# Fitting a minibinder to the hydrophobic face of SycN

An exposed hydrophobic patch poses a problem of shape. Its leucines, valines and phenylalanines offer few directional bonds, so a partner has to match their contours while also accommodating the polar groups around them. The site considered here was such a patch, spread over helices, strands and loops of the type III secretion chaperone SycN from Succinatimonas. Every structure and outcome below came from a structure prediction model, and none was tested experimentally.

Target sequence: MIDREINELESRWGVSFSSFSKENPLSFRWNGLDYCLESSKGEEEFLIMSLSFPVASYDKHTLMMFLSECSVFNRHSIEFSVGFAKDRIMLLTKLSSDISAMDIENSVLNLKTIYDKVINGE

Starting minibinder, 63 residues: MSEALKLFLEAAIELGKEYKKKADEDPDLYDILMKNFERLFNEVFLFEDDGKEAQKIFEEEVN

Predicted starting complex, target first:
Amino acid sequence: MIDREINELESRWGVSFSSFSKENPLSFRWNGLDYCLESSKGEEEFLIMSLSFPVASYDKHTLMMFLSECSVFNRHSIEFSVGFAKDRIMLLTKLSSDISAMDIENSVLNLKTIYDKVINGE
Amino acid sequence: MSEALKLFLEAAIELGKEYKKKADEDPDLYDILMKNFERLFNEVFLFEDDGKEAQKIFEEEVN
Repeated sequence: MIDREINELESRWGVSFSSFSKENPLSFRWNGLDYCLESSKGEEEFLIMSLSFPVASYDKHTLMMFLSECSVFNRHSIEFSVGFAKDRIMLLTKLSSDISAMDIENSVLNLKTIYDKVINGE
Repeated sequence: MSEALKLFLEAAIELGKEYKKKADEDPDLYDILMKNFERLFNEVFLFEDDGKEAQKIFEEEVN
């Protein structure tokens, strides 16, 4: 199921991805930012799209803005979180495991929009 | 703790203190925001050796 949707993304974007599986997340770089699509680790099956960047690239106020932007409004149609791993801050969104290529693409665009809002001071 | 985790934690603490100052004005919003921080630290614990210590420090400084 997800393999078909990833193949469609490859076609739409004109790229070739590595194999995606529960053991092999899909990492890519788009517009200078690092994204990762991965499967959940627990009993509940879902996908996680994340956008990550080094914490050291930003001052405390900017980090507070990332935390604030994701903390109040996660009750709408798309659930957003902030995470931290390997000295990187991560913006995360949870996706259904039965997701379309368009929904995957939209998740990338939505995370970019949040990042740009914080960086551009909007 | 790494310098990056310290910076991240300092930002989280300062925001948590701001939310706590607003608790009397809007207790329902405060509860929502603090639950989001609990969720954040649970996710950090999945990936960092120092995450449990970081959560303890956050709770001590904000409360």

In the starting model, the binder's helix 1 laid Ala4, Leu5, Phe8, Ala11 and Leu15 across the patch, while helix 2 ran past the target's Ser71, Val72 and Glu79. Each design was made from the best one so far, called the parent, and compared with it. Edits always refer to binder positions.

## Helix 1 and the loop that follows it

The first design carried L29W, which was predicted to leave binding about the same. The binder's Leu29, in the loop between the helices, had only grazed the target's Val72, and tryptophan found no lasting contact. Although binder Leu40 came to rest on target Leu67, the edit was not kept.

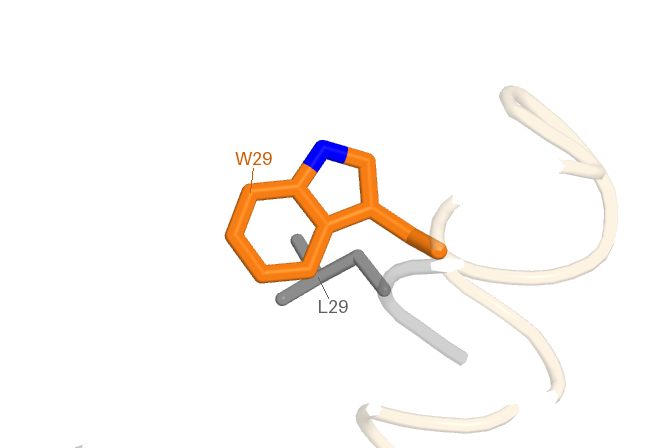
L29W with the old binder laid onto the new pose, the old side chain gray and the new one orange; target residues, blue in these close-ups, are too distant to appear here. These views use one predicted model apiece and draw its polar contacts as dashes; a bond that most other predictions lack is treated as absent in the text.

F8M and A11S together were predicted to destabilize the complex severely. The binder's Phe8 had sat among the target's Leu67, Val82, Phe84 and Ile89, with Ala11 against target Leu63. The model could not place the variant reliably, so its contacts were unknown. Trading a rigid ring for a flexible chain and putting a hydroxyl beside a leucine could both have weakened the packing, but their effects could not be separated.

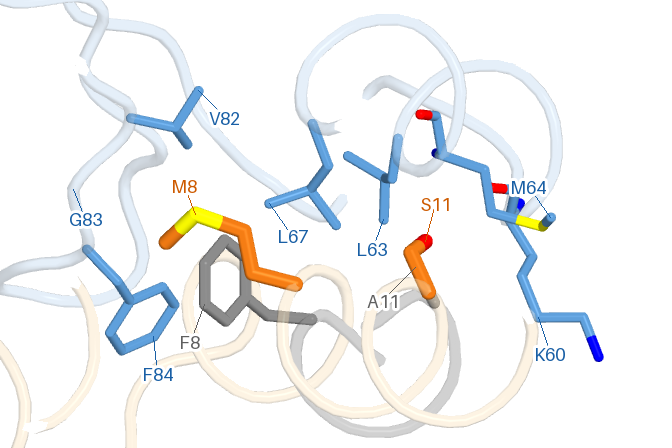
F8M and A11S laid onto the earlier design's pose, with target residues including Leu63, Leu67, Val82 and Phe84.

The design combining A11L and F47Y was expected to reduce affinity. Its placement, too, was uncertain. Leucine may have crowded the spot where alanine had met the target's Leu63, although the added hydroxyl at binder position 47, which had made no consistent target contact, could also have contributed. The starting design remained the parent.

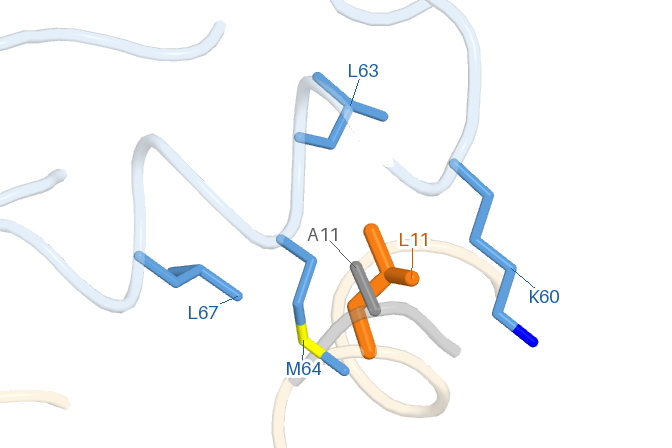
A11L beside the target's Lys60, Leu63, Met64 and Leu67.

## Helix 2 and its flanking loops

With L33Y and R39T, the binder was predicted to bind far better. Its Leu33 had leaned on the target's Val72, whereas Tyr33 met target Phe73, pairing two aromatic rings. Binder Arg39 had formed a salt bridge with target Glu79 and a hydrogen bond to target Ser81, and threonine replaced neither.

The packing also shifted elsewhere. Binder Ile32 reached target Phe73, binder Leu40 reached target Leu67, and binder Phe8 exchanged the target's Val82 for Val55. A better seating of the helices may have outweighed the lost polar bonds, though neither edit was tried alone. This design became the parent.

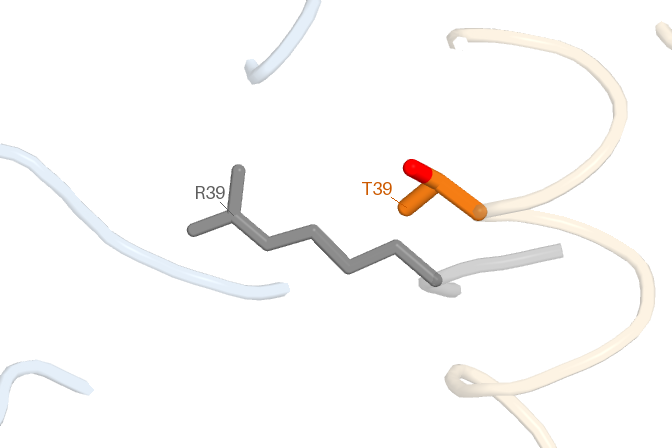
R39T with the old binder laid onto the new pose, and no target residue near enough to be drawn.

Adding E43F and F47M was predicted to destabilize the complex. The binder's Phe43 settled on target Val82, which glutamate had only skimmed. However, binder Phe47, which in the new parent covered the target's Met90 and Leu92, gave way to a methionine lying on target Gly83. Binder Val44 also lost its packing on target Leu67 and its backbone hydrogen bond to target Phe84.

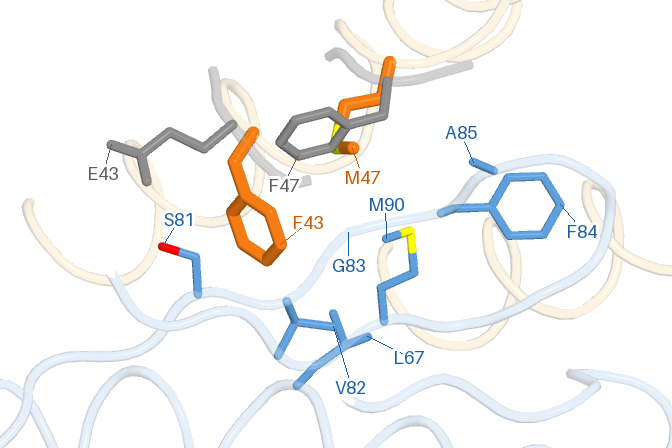
E43F and F47M near target residues including Val82, Gly83, Phe84 and Met90.

F47M on its own was also expected to reduce affinity. Methionine kept the contact with the target's Leu92 but missed Met90, suggesting that a broad ring spanned these strand residues better than a narrow chain. This edit could therefore have accounted for the preceding result without any harm from E43F. Neither design was kept.

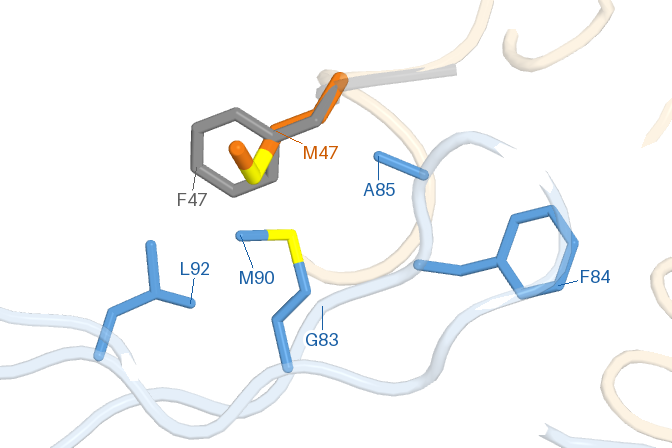
F47M with the target's Gly83, Phe84, Ala85, Met90 and Leu92.

L29W, now made on the Tyr33 parent, again brought no appreciable change in predicted binding. This time the tryptophan lay against the target's Phe73, where leucine had made no regular contact. An extra aromatic contact at the rim was apparently not enough, and the parent kept Leu29.

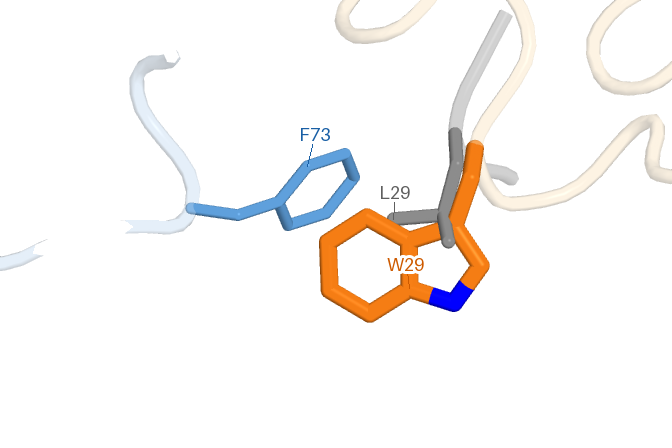
L29W next to the target's Phe73.

Pairing L5Y with I32L was expected to leave affinity essentially unchanged. The binder's Tyr5 still rested on target Phe84, and its Leu32 on target Val72 and Phe73, so both replacements preserved the old hydrophobic contacts. The backbone bond from binder Val44 to target Phe84 disappeared without an evident net cost. The parent stayed.

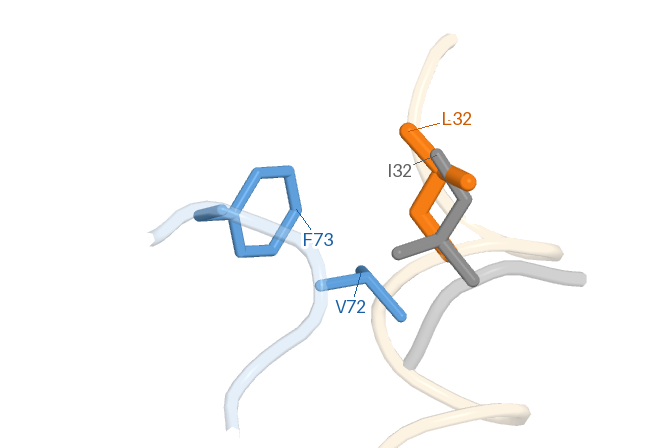
I32L against the target's Val72 and Phe73.

A design with Y19D and Y33W was predicted to bind much worse. The binder's Tyr19 had lightly brushed the target's Ser68 and Ser71, whereas Asp19 lay against target Phe73. Meanwhile, the larger Trp33 hardly reached that ring. Binder Asn36 lost its hydrogen bond to target Ser71, and binder Leu40 left target Leu67. Either edit might have unseated helix 2, and both were discarded.

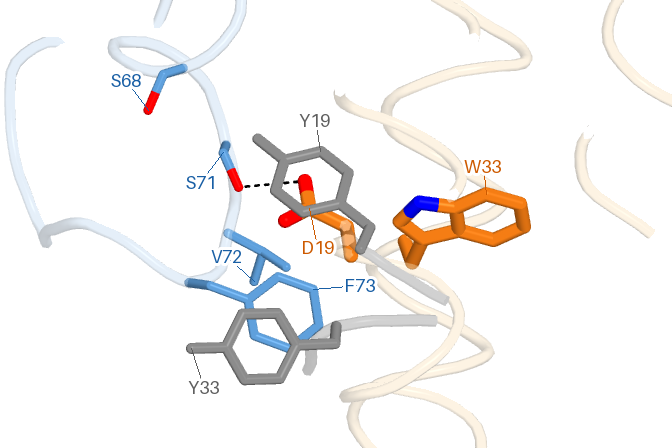
Y19D and Y33W around the target's Ser68, Ser71, Val72 and Phe73.

## The target's strands and their polar border

L5V was expected to reduce affinity. Valine still touched the target's Phe84, but binder Ala4 lost that ring, and binder Phe47 came away from target Met90 and Leu92. Valine is shorter than leucine or tyrosine and less favorable in a helix, so it may have supported this end of the interface poorly. Leu5 was retained.

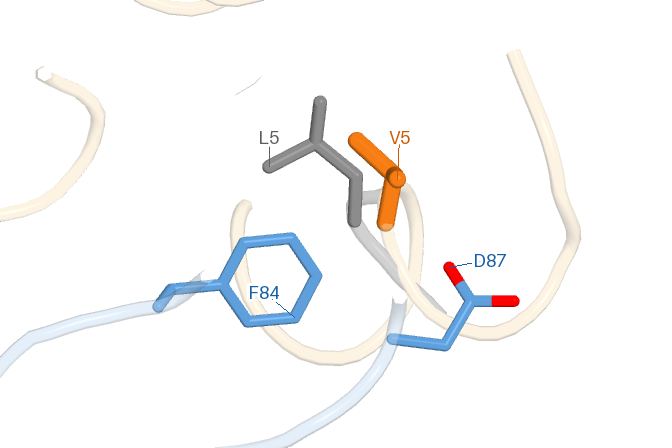
L5V near the target's Phe84 and Asp87.

The predicted stability of the complex hardly moved with E43Q. Glutamate and glutamine both only skirted the target's Ser81 and Val82, so the charge seemed to matter little, and the edit was dropped.

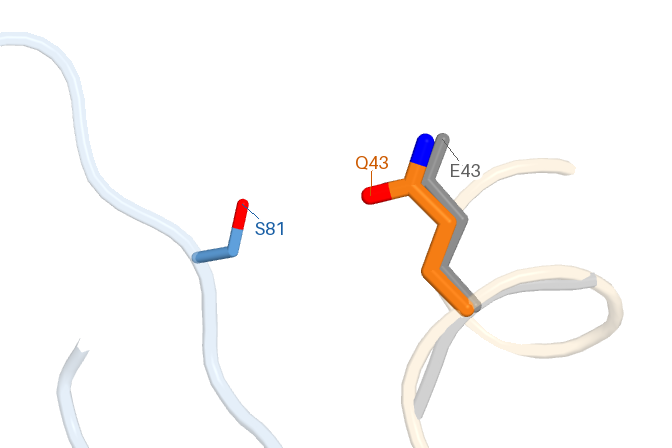
E43Q beside the target's Ser81.

V44A was likewise predicted to bind about as well as the parent. Alanine preserved the backbone hydrogen bond to the target's Phe84, which needs no particular side chain, but both it and binder Leu40 lost touch with target Leu67. New contacts may have compensated: binder Phe8 met target Gly83, and binder Glu43 bonded to target Ser81. The parent kept Val44.

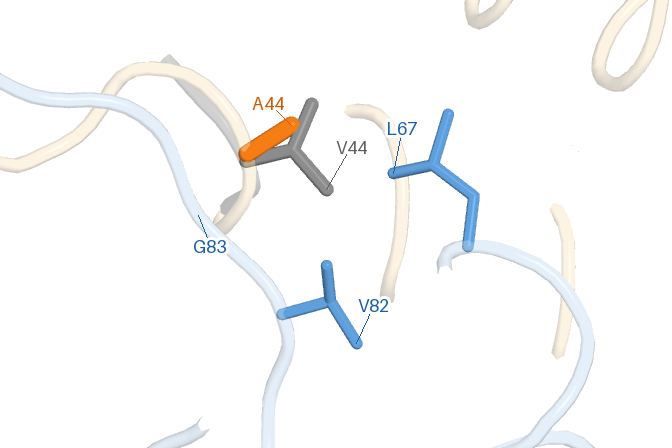
V44A with the target's Leu67, Val82 and Gly83.

For E14Q, the expected effect on affinity was negligible. The binder's Glu14 had formed a salt bridge with target Lys60 while lying on target Met64. Glutamine, of similar length, hydrogen-bonded to the lysine and packed against both residues. A neutral partner apparently served as well as a charged one, but offered no reason to change the parent.

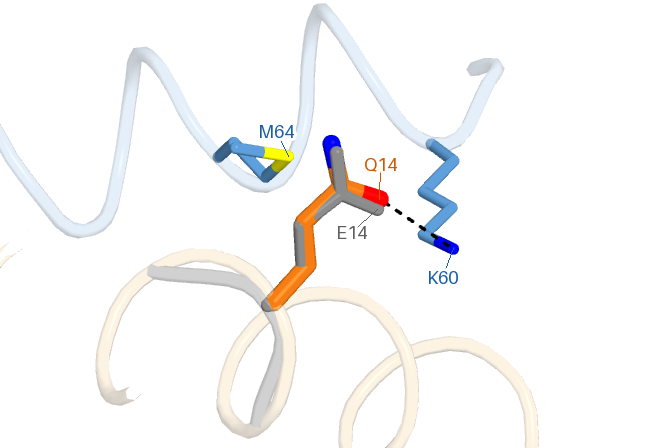
E14Q beside the target's Lys60 and Met64.

Together, N36S and E48R were predicted to destabilize the complex. The binder's Ser36 kept the hydrogen bond to target Ser71 but lacked asparagine's packing there. Binder Glu48 had lain on target Phe84 and bonded to the backbone of target Lys86, whereas arginine made only glancing contact with target Phe84 and Ala85. A carboxylate can accept a hydrogen bond from a backbone amide and arginine's side chain cannot, which may explain part of the loss. With the two effects unresolved, both edits were set aside.

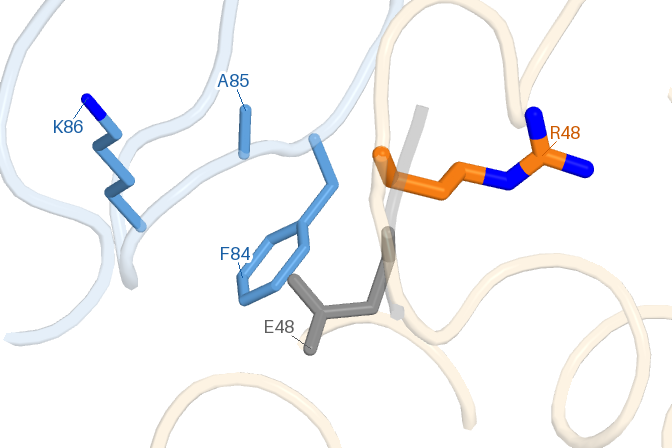
E48R near the target's Phe84, Ala85 and Lys86.

## The target's loops at Phe73 and Asp87

L29V made no real difference to predicted binding. Neither leucine nor valine held a persistent target contact, consistent with a tolerant position at the periphery, and the parent was unchanged.

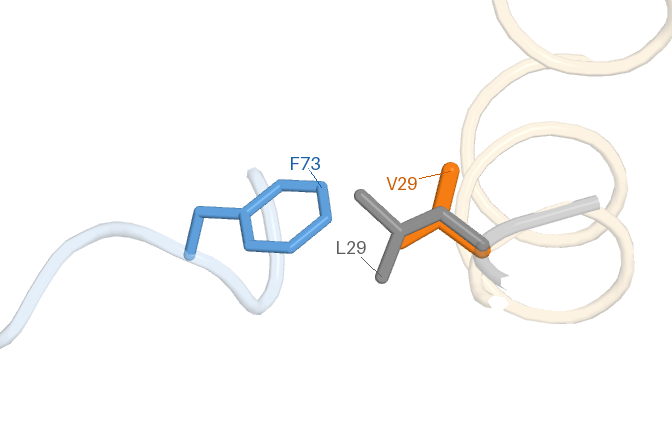
L29V with the target's Phe73.

With S2N, affinity was expected to stay roughly level. Asparagine took over serine's hydrogen bond to the target's Asp87, as either side chain can donate one to a carboxylate. Ser2 remained in the parent.

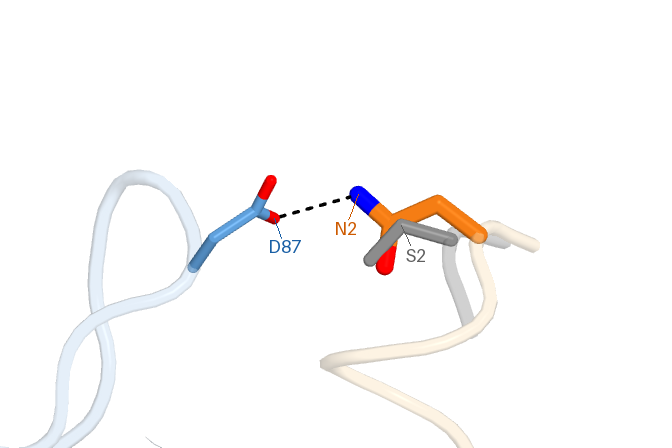
S2N beside the target's Asp87.

The edit I32D was predicted to stabilize the complex. The binder's Asp32 lay against the target's Val72 and Phe73, just as isoleucine had, and binder Leu29 now reached target Phe73. These contacts did not explain the gain, since the Leu29 contact had also appeared in designs predicted to bind worse. An aspartate early in a helix can interact favorably with the helix dipole, so it may have helped the binder's own fold. The edit was kept.

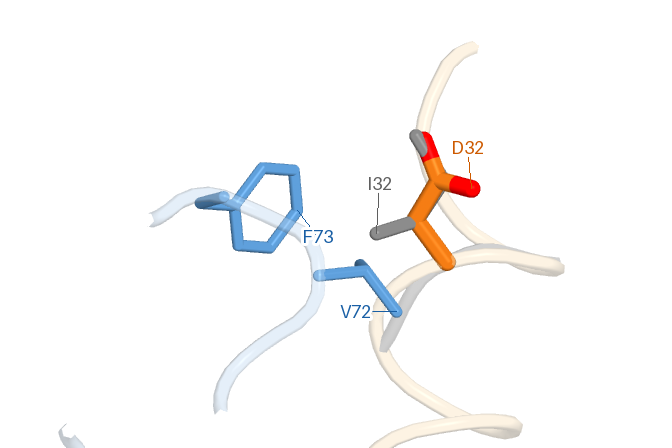
I32D against the target's Val72 and Phe73.

That design was the best overall, carrying I32D, L33Y and R39T. It had a confidently modelled interface and was predicted to bind far better than the starting design.

Final sequence: MSEALKLFLEAAIELGKEYKKKADEDPDLYDDYMKNFETLFNEVFLFEDDGKEAQKIFEEEVN

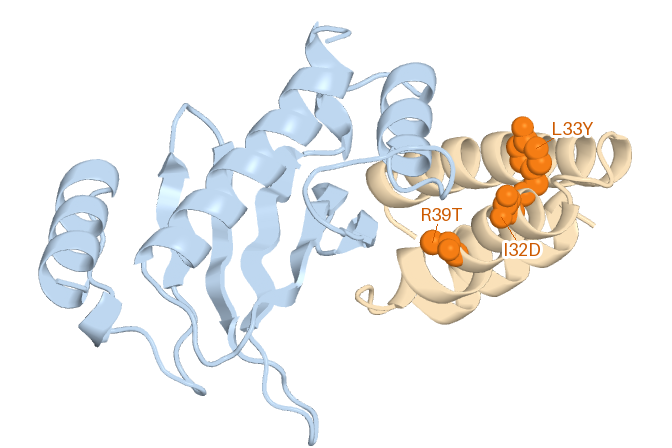
The whole final complex, with the target pale blue, the binder pale orange and the side chains that differ from the start as orange spheres.

## What SycN wants from a binder

The predictions favored a hydrophobic face on helix 1, centered on binder Phe8 among the target's Val55, Leu67, Phe84 and Ile89, with a small Ala11 over target Leu63 and Met64. Binder positions 8 and 11 were changed only in paired edits, so their individual needs remained uncertain. Against target Phe84, binder position 5 suited leucine and appeared to tolerate tyrosine. Binder position 47 favored phenylalanine over the target's Met90 and Leu92.

On helix 2, the favored combination placed binder Asp32 and Tyr33 at the target's Phe73, with Thr39 replacing the salt-bridging arginine. Binder Asn36 and Glu48, which hydrogen-bonded to target Ser71 and the target Lys86 backbone, seemed worth preserving. Binder positions 2 and 14 accepted alternative hydrogen-bonding side chains, and positions 29, 43 and 44 also allowed some variation.

The predictions argued against valine at binder position 5, methionine at 47, and the pairs F8M with A11S, A11L with F47Y, Y19D with Y33W, and N36S with E48R. Overall, they favored side chains sized to keep both helices seated, and an added contact did not by itself improve a design.